The starting design is a 94-residue minibinder set against riboflavin kinase from Candidatus Nanohaloarchaea. All structures and outcomes described here come from prediction, and no affinity has been measured.

Target sequence: MKIEGNVFSGMNVAEEYLGMKQYQRKIKNITGFKPFPGTLNLRSNEEKVKNALNQVDSVRISSFSFEGKKYSGIDVYPATVQGHDAAVLRMDVTDYGPEVVEIAAKDKLRETLGIEDGDKVKVDLDDTFHDD

Starting binder sequence: SAAEKAKKAADEKKHAEKKAEMEGLLAEIMSAKSNSKEVKEKKAEAQKIAKKLEKLHASDDYSDEADDKIDDLFIKLYRLRREVHKAVREERQQ

Predicted structure:
């Protein structure tokens, strides 16, 4: 399945949590890579995003507690962007609407791929889905 | 103390919630419609993982090490769900 959207600059909230060792270890266990502590953010179409994500299975990171603070669960969708290993992250708690796609990868994709705000980017999800 | 009692209750609630999540995920895997050897083996592996989780959820071990083991076992169950659904889809395309 493919998701398409335009790159925009976000609020940097992903940098804080993706920099945590707990999230990095769990994401590496799912994807095989330690994520760069930040996301590439796409603004897409809500219905197209919903339809694409409903056709594949996520691997879930459940919420957890650390030093008395609770951290959100994340649904992780393994993916690729222009041949680079990546993942779409759908957090339980987010300030973004459902049309926003947050992408984690091993490298900072903006720099590696020369991506700028407004550029159109395609994300290829791992093609696994349920029967009706 | 009140703080100790509150922490114990929170820990027990966490294990109960994880047990419920495990049971739902296992039921989803076991409901997959296939008679293939591959799916049968994956269902059996999911049941073995669920047994390990049941022991951990019933224990009084709330250490970071136990939590990490629980998380790793859940990741395996979620991966099995993907594999089972993919296998069923491929069977139906034939």
């Amino acid at each position: 399945m493919k998701i398409e959207g335009n790159v925009f600059s976000g609020m940097n909230v992903a940098e804080e949590y993706l920099g945590m060792k707990q999230y990095q270890r769990k994401i590496k266990n799912i994807t095989g890579f330690k994520p760069f502590p930040g996301t590439l953010n796409l603004r897409s179409n809500e219905e197209k995003v919903k339809n694409a994500l409903n056709q594949v299975d996520s691997v879930r990171i459940s919420s957890f507690s650390f030093e008395g603070k609770k951290y959100s669960g994340i649904d992780v969708y393994p993916a690729t962007v222009q041949g680079h290993d990546a993942a779409v992250l759908r957090m339980d708690v987010t300030d973004y609407g459902p049309e926003v796609v947050e992408i984690a990868a091993k490298d900072k994709l903006r720099e590696t791929l020369g991506i700028e705000d407004g550029d159109k980017v395609k994300v290829d999800l791992d093609d696994t889905f349920h029967d009706d | 103390s009140a703080a100790e009692k509150a922490k114990k209750a929170a820990d027990e609630k966490k294990h109960a919630e994880k047990k419920a999540e495990m049971e739902g995920l296992l039921a989803e895997i076991m409901s997959a419609k296939s008679n293939s050897k591959e799916v049968k083996e994956k269902k059996a592996e999911a049941q073995k993982i669920a047994k390990k989780l049941e022991k951990l959820h019933a224990s009084d071990d709330y250490s970071d090490e136990a939590d990490d083991k629980i998380d790793d076992l859940f990741i395996k169950l979620y991966r099995l769900r993907r594999e089972v659904h993919k296998a069923v889809r491929e069977e139906r395309q034939q």

The binder lies with its helix 3 along the target. Near one end of that helix, Asp68 and Asp72 form salt bridges with target Arg25, Asp71 pairs with target Lys26, and Asp72 also hydrogen-bonds to target Asn29. In the middle, Tyr78 rests against Val59 and Arg60 on a target strand. Farther along, Arg81, Arg82 and His85 gather around Asp57 in a target loop. From binder helix 1, Lys18 and Glu21 hydrogen-bond to target Ser62, while Glu28 lies near the similarly charged target Asp57.

Each round changes the current lead and is compared with it. At first, that is the starting design.

## Round 1

What does K86E/R92F, toward the end of helix 3, do to the design?

Computed binding goes down sharply. Binder Lys86 originally just brushes target Thr128, and Arg92 has no steady partner, yet the variant cannot be placed reliably on the target. A glutamate at 86 may be repelled by nearby target Asp126 and Asp127, although the two changes are not tested separately.

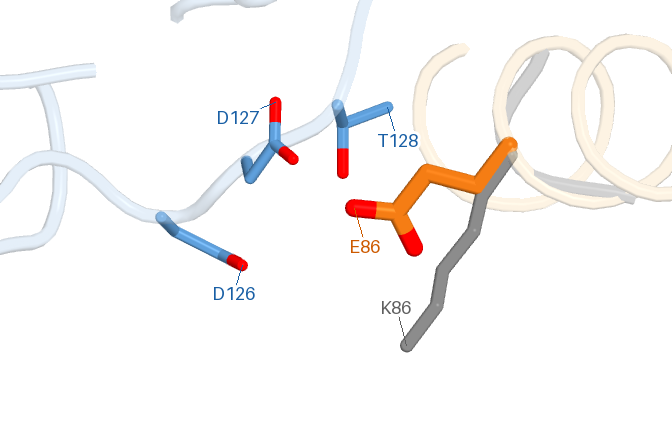
K86E, laid onto the earlier pose, with the old side chain gray, the new one orange, and target Asp126, Asp127 and Thr128 blue. In every panel, a dashed line is a polar contact in that particular model; the text follows the consensus of the predictions, so the two can differ.

## Round 2

Does Y78D/R92N help or hurt?

It is expected to hurt. Binder Tyr78 covers target Val59 and Arg60 with its ring, whereas Arg92 holds nothing consistently. The variant has no dependable placement, plausibly because a short, charged aspartate is a poor cover for a valine.

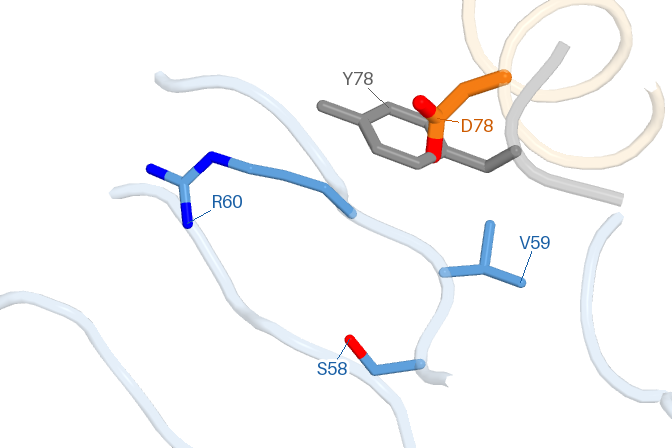
Y78D beside target Ser58, Val59 and Arg60.

## Round 3

How does K18N/R81G, with changes in helices 1 and 3, fare?

Computed binding falls a long way. Binder Lys18 normally hydrogen-bonds to target Ser62, and Arg81 both pairs with target Asp57 and bonds to the backbone of Ser58. No clear arrangement emerges for the variant. Glycine removes that salt bridge and tends to loosen helices, but the shorter side chain at 18 may also contribute.

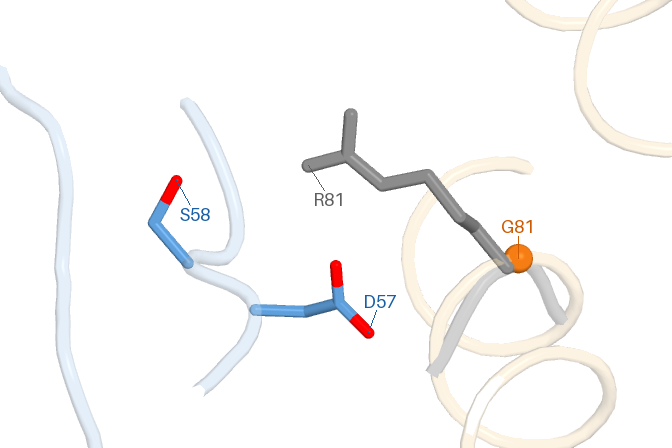
R81G, overlaid on the earlier pose, with target Asp57 and Ser58.

## Round 4

What follows when E28N/R81L removes a charge of each sign?

Computed binding goes down, and the binder's position becomes uncertain. Asparagine at 28 takes a negative charge away from target Asp57, but leucine at 81 cannot form the salt bridge to that same residue. The lost attraction may outweigh any relief from repulsion.

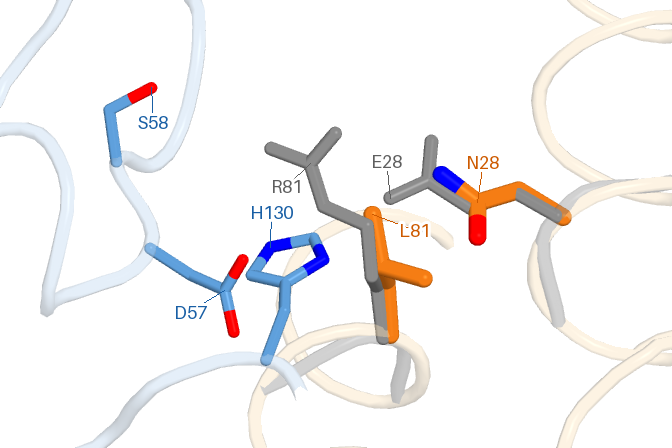
R81L and E28N on the earlier pose, near target Asp57, Ser58 and His130.

## Round 5

Which way does Y78R/R92K move the prediction?

This pair is expected to hurt badly. Lysine preserves the charge at binder position 92, which has no regular partner, so suspicion falls on position 78. There, arginine replaces the ring lying on target Val59 and Arg60 and could repel the latter. The modelled complex is too uncertain to confirm this.

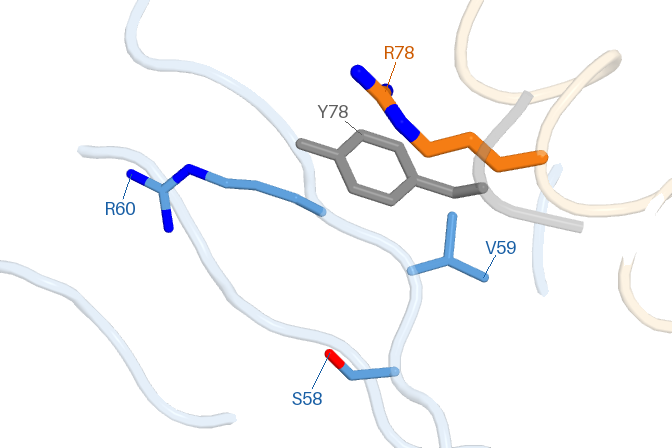
Y78R next to target Ser58, Val59 and Arg60.

## Round 6

What is the effect of H85L/R92Y?

The changes lower computed binding. In the current lead, His85 lies against target Asp57 and hydrogen-bonds to it, while Arg92 is unengaged. The variant finds no convincing fit, perhaps because leucine offers the target's carboxylate no polar partner.

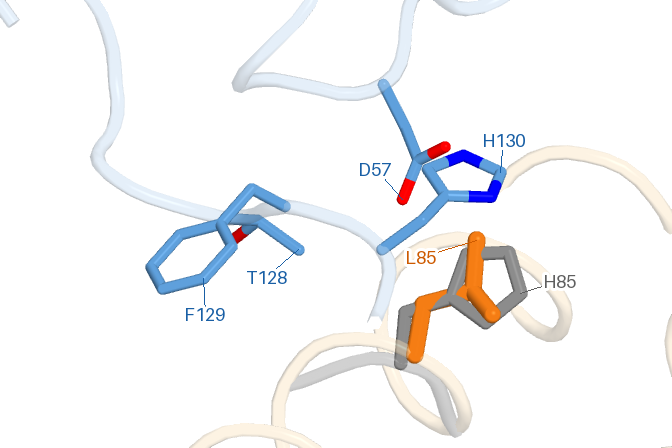
H85L, superimposed on the earlier pose, with target Asp57, Thr128, Phe129 and His130.

## Round 7

How does helix 3 respond to I75V/Y78F/R82I?

Computed binding drops steeply. Binder Ile75 starts in light contact with target Lys26, Asn29, Ile30 and Val59, and Tyr78 lies on the target strand. Binder Arg82 meets target Pro78 and hydrogen-bonds to the backbone of Asp57. The variant gives up a methylene group, a hydroxyl and a positive charge together, and without a trustworthy structure the loss cannot be assigned to any one of them.

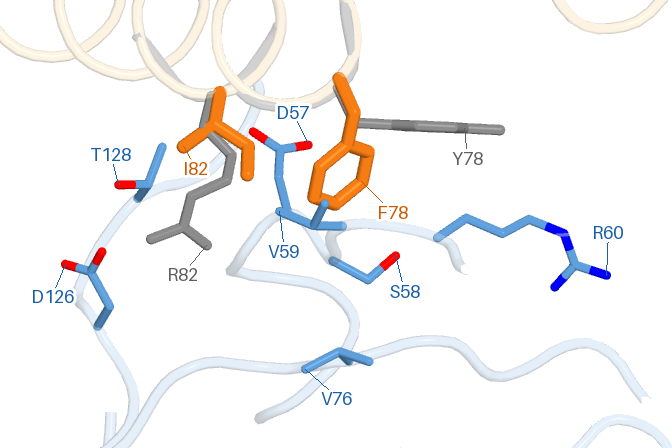
R82I and Y78F on the earlier pose, with target residues including Asp57, Val59, Arg60 and Asp126.

## Round 8

What comes of E28D/H85R/R92H?

Computed binding stays about level, so the current lead is kept. Binder Arg85 forms a salt bridge with target Asp57 in place of the histidine's hydrogen bond, and the shorter Asp28 no longer sits close to that acid. Position 92 remains unengaged. Elsewhere, binder Asp72 gains a salt bridge to target Lys26 while Glu21 loses its bond to target Ser62, among other exchanges that may cancel out.

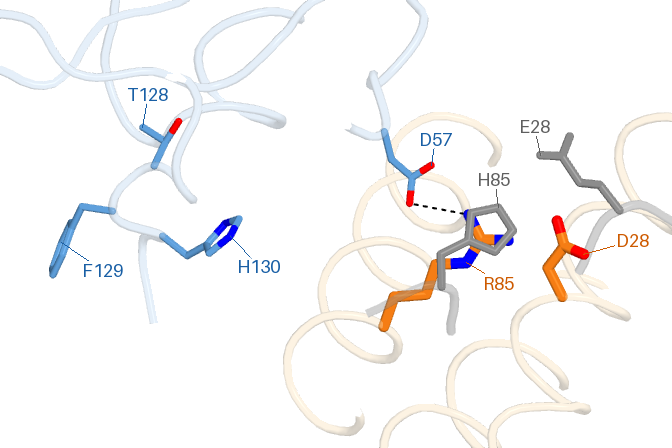
H85R and E28D with target Asp57, Thr128, Phe129 and His130.

## Round 9

Does computed binding rise or fall with E28S/R89L?

It falls. Serine removes the binder's negative charge near target Asp57, and leucine replaces an arginine that only grazes target Asp127. The variant's placement is unreliable, and these sparse contacts explain little, though a longer-range attraction to Asp127 may be lost.

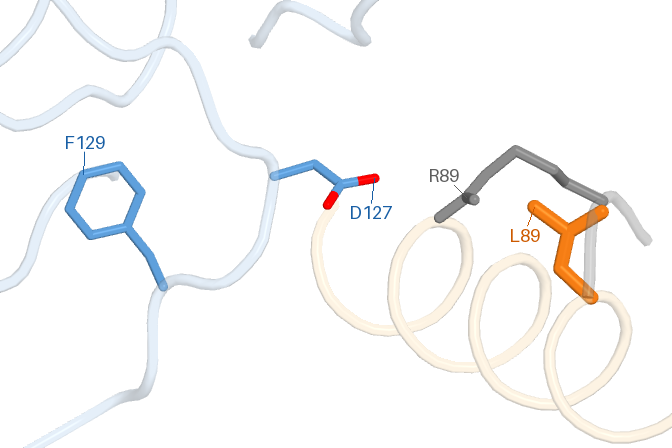
R89L near target Asp127 and Phe129.

## Round 10

How does R79N/H85R compare with the current lead?

It is expected to make little difference and is not carried forward. Binder Arg85 again pairs with target Asp57. At position 79, arginine skims target Asn29, and asparagine skims both Asn29 and Val59. Neither seems to contribute much in this arrangement.

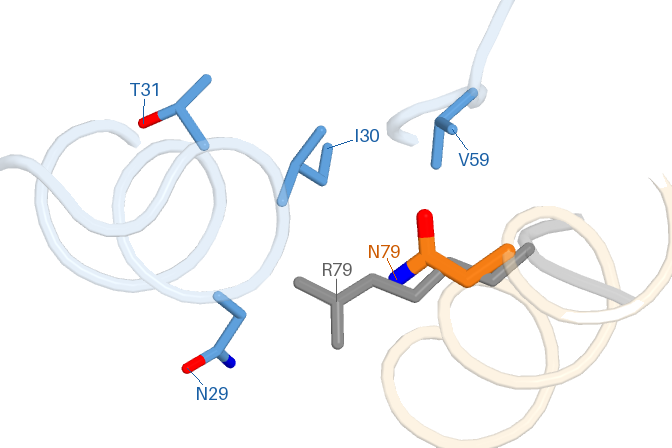
R79N facing target Asn29, Ile30, Thr31 and Val59.

## Round 11

What happens with K86E/R89G?

A large drop in computed binding follows, with no well-defined complex. Binder Lys86 and Arg89 originally make only glancing contact with target Thr128 and Asp127, respectively. Both variants containing K86E fare very poorly, which suggests that this acidic target loop disfavors an added negative charge. Glycine at 89 could also weaken the helix.

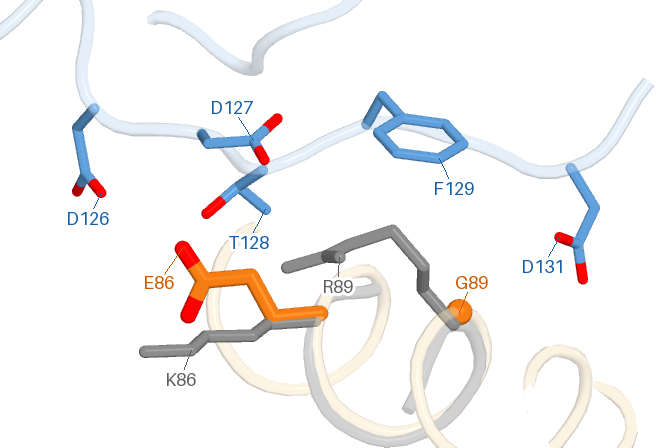
K86E and R89G, laid onto the earlier pose, with target Asp126, Asp127, Thr128, Phe129 and Asp131.

## Round 12

What does R79S/K86L, which removes two positive charges, do?

Computed binding is essentially unchanged, and the starting design remains the current lead. Binder Leu86 sits more fully against target Thr128 than lysine does, while Ser79 trades a faint contact with target Asn29 for one with Val59. Position 86 apparently can do without a positive charge, which fits the idea that glutamate's negative charge is the difficulty there.

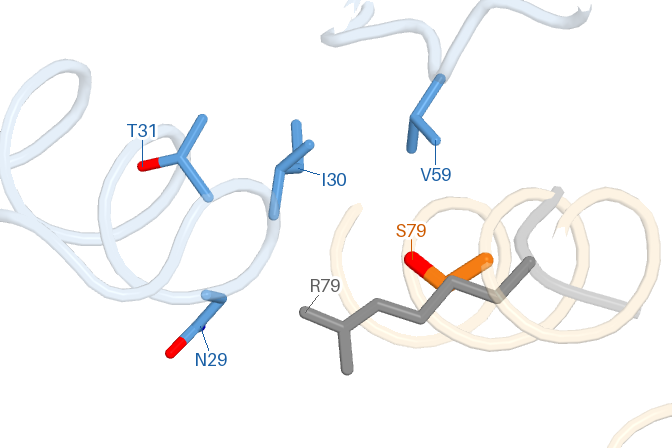
R79S alongside target Asn29, Ile30, Thr31 and Val59.

## Round 13

Y78E/R81Y removes one tyrosine and adds another a turn later; what is the result?

The pair is expected to hurt severely. It takes away both the ring on target Val59 and Arg60 and the binder's salt bridge from position 81 to target Asp57, and no credible placement remains. Every variant that makes 78 charged or replaces Arg81 loses ground, so both changes are plausible causes.

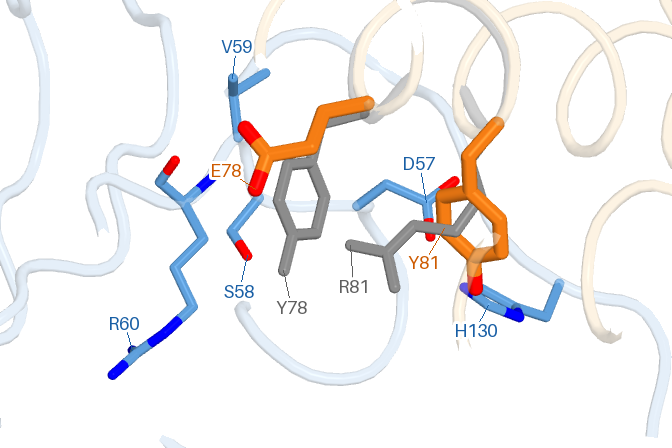
Y78E and R81Y, overlaid on the earlier pose, with target Asp57, Ser58, Val59, Arg60 and His130.

## Round 14

Where does D71V/R82P take the design?

Computed binding goes up greatly, and this variant becomes the current lead. Binder Val71 gives up aspartate's salt bridge to target Lys26 and instead nestles against Lys26 and Phe64. An aromatic ring and the hydrocarbon stem of a lysine make good neighbors for a nonpolar side chain.

Binder Pro82 still touches target Asp57 but loses the arginine's backbone hydrogen bond and its contact with target Pro78. Elsewhere, binder Asp64 now meets target Phe66 and the backbone of Glu67, and Lys18 switches from target Ser62 to the backbone of Ser63. Since proline usually strains a helix, valine is the likelier source of the gain, but neither change is tested alone.

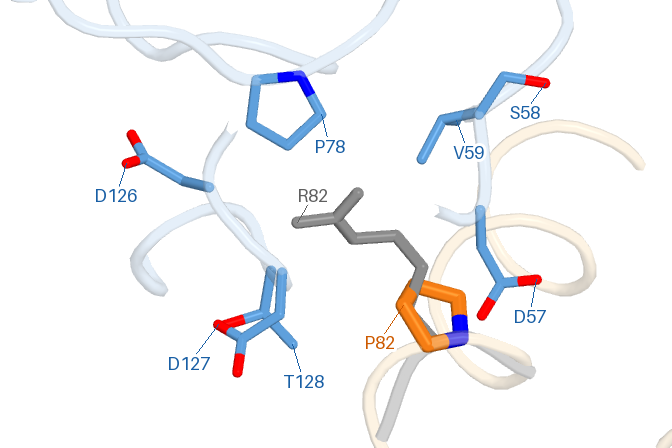
R82P among target residues including Asp57, Pro78, Asp126 and Asp127.

## Round 15

With Val71 and Pro82 in place, what does K18F/D64E do?

It sends computed binding far down and leaves the binder's placement in doubt. Phenylalanine cannot reproduce the hydrogen bond from binder Lys18 to the backbone of target Ser63. Glutamate keeps the charge of binder Asp64, but its extra length may spoil the fit against target Phe66 and the Glu67 backbone. Either change could be responsible.

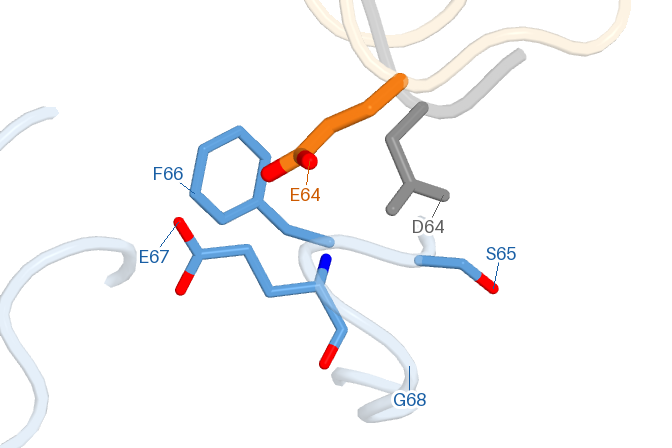
D64E on the earlier pose, beside target Ser65, Phe66, Glu67 and Gly68.

## Round 16

How does R79L/P82R/H85K, which returns arginine to position 82, turn out?

It is expected to help, and all three changes pass into the current lead. Beforehand, binder Arg79 touches target Val59, bonds to the backbones of Asn29 and His130, and pairs with Asp131. Leucine exchanges those polar links for nonpolar contact with target Ile30 and Val59.

Where proline only rests on target Asp57, binder Arg82 bonds to the backbones of Asp57 and Asp126, lies against Pro78 and forms a salt bridge with Asp127. Binder Lys85 replaces histidine's hydrogen bond to target Asp57 with a salt bridge. The gain may come from matching nonpolar and charged surfaces at once, though each change's share is unknown.

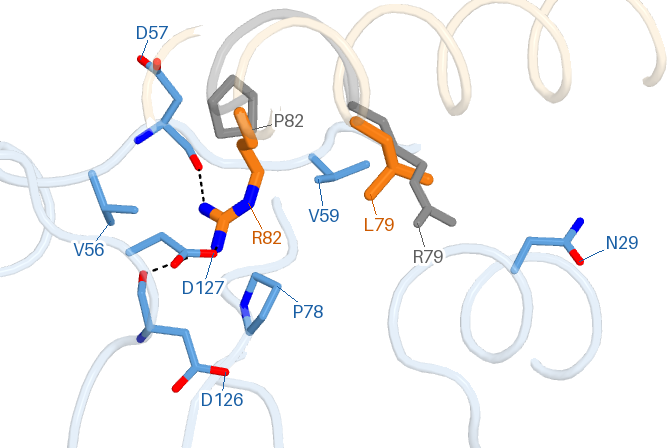
P82R and R79L with target residues including Asn29, Asp57, Val59, Pro78, Asp126 and Asp127.

## Round 17

What do the larger side chains of I75F/K85R bring?

Computed binding goes down steeply, so neither is kept. Binder Ile75 fits against target Lys26 and Ile30, and phenylalanine reaches Asn29 and Val59 as well. However, the binder shifts, and its Asp68 loses the salt bridges to target Arg25 and Lys26. Arginine at 85 keeps lysine's pairing with target Asp57 and is tolerated in rounds 8 and 10, so the bulky ring is the more probable cause.

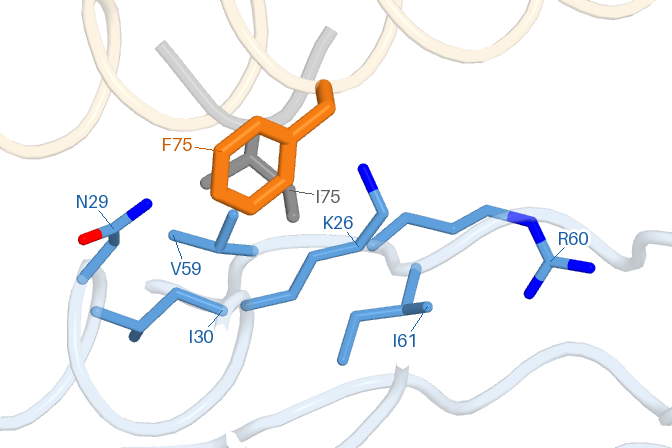
I75F with target Lys26, Asn29, Ile30, Val59, Arg60 and Ile61.

## The design and its target

The best design overall comes from round 16, with computed binding far above that of the start. Because position 82 returns to arginine, its net changes are D71V/R79L/H85K.

Final binder sequence: SAAEKAKKAADEKKHAEKKAEMEGLLAEIMSAKSNSKEVKEKKAEAQKIAKKLEKLHASDDYSDEADDKIVDLFIKLYLLRREVKKAVREERQQ

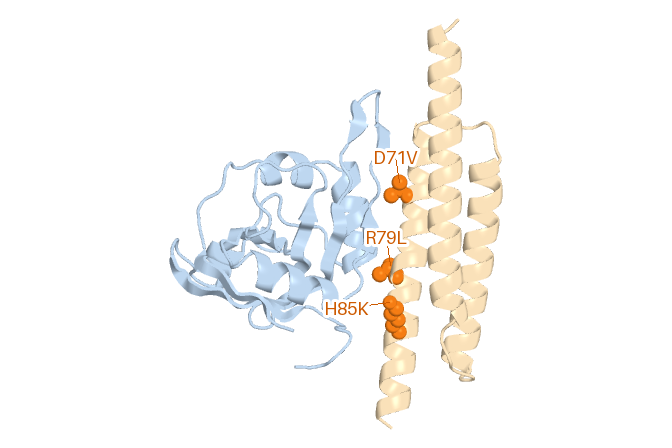
The whole final complex, with the target pale blue, the binder pale orange, and side chains that differ from the start as orange spheres.

The predictions favor a binder helix with a nonpolar middle and oppositely charged ends. In the middle, Val71, Ile75 and Leu79 cover target Ile30, Val59, Ile61, Phe64 and part of Lys26, while Tyr78 lies over target Val59 and Arg60. Moderate aliphatic side chains appear to suit 71, 75 and 79, and tyrosine suits 78.

At the binder's acidic end, Asp68 and Asp72 pair with target Arg25 and Lys26, while Asp64 and Asp67 bond to the target backbone at Glu67 and Ser65. Lys18 adds a hydrogen bond from helix 1 to target Ser62. At the basic end, the favored pattern is Arg81 and a positive or hydrogen-bonding residue at 85 facing target Asp57, with Arg82 and Lys86 facing target Asp127, although those last two are not indispensable.

The predictions disfavor variants with a charge at binder position 78, a replacement for Arg81, leucine at 85, glutamate at 86 or a bulky ring at 75. Replacing Lys18 or Arg89, or lengthening Asp64, also accompanies losses in computed binding. Each of these cautions is inferred from changes made in combination.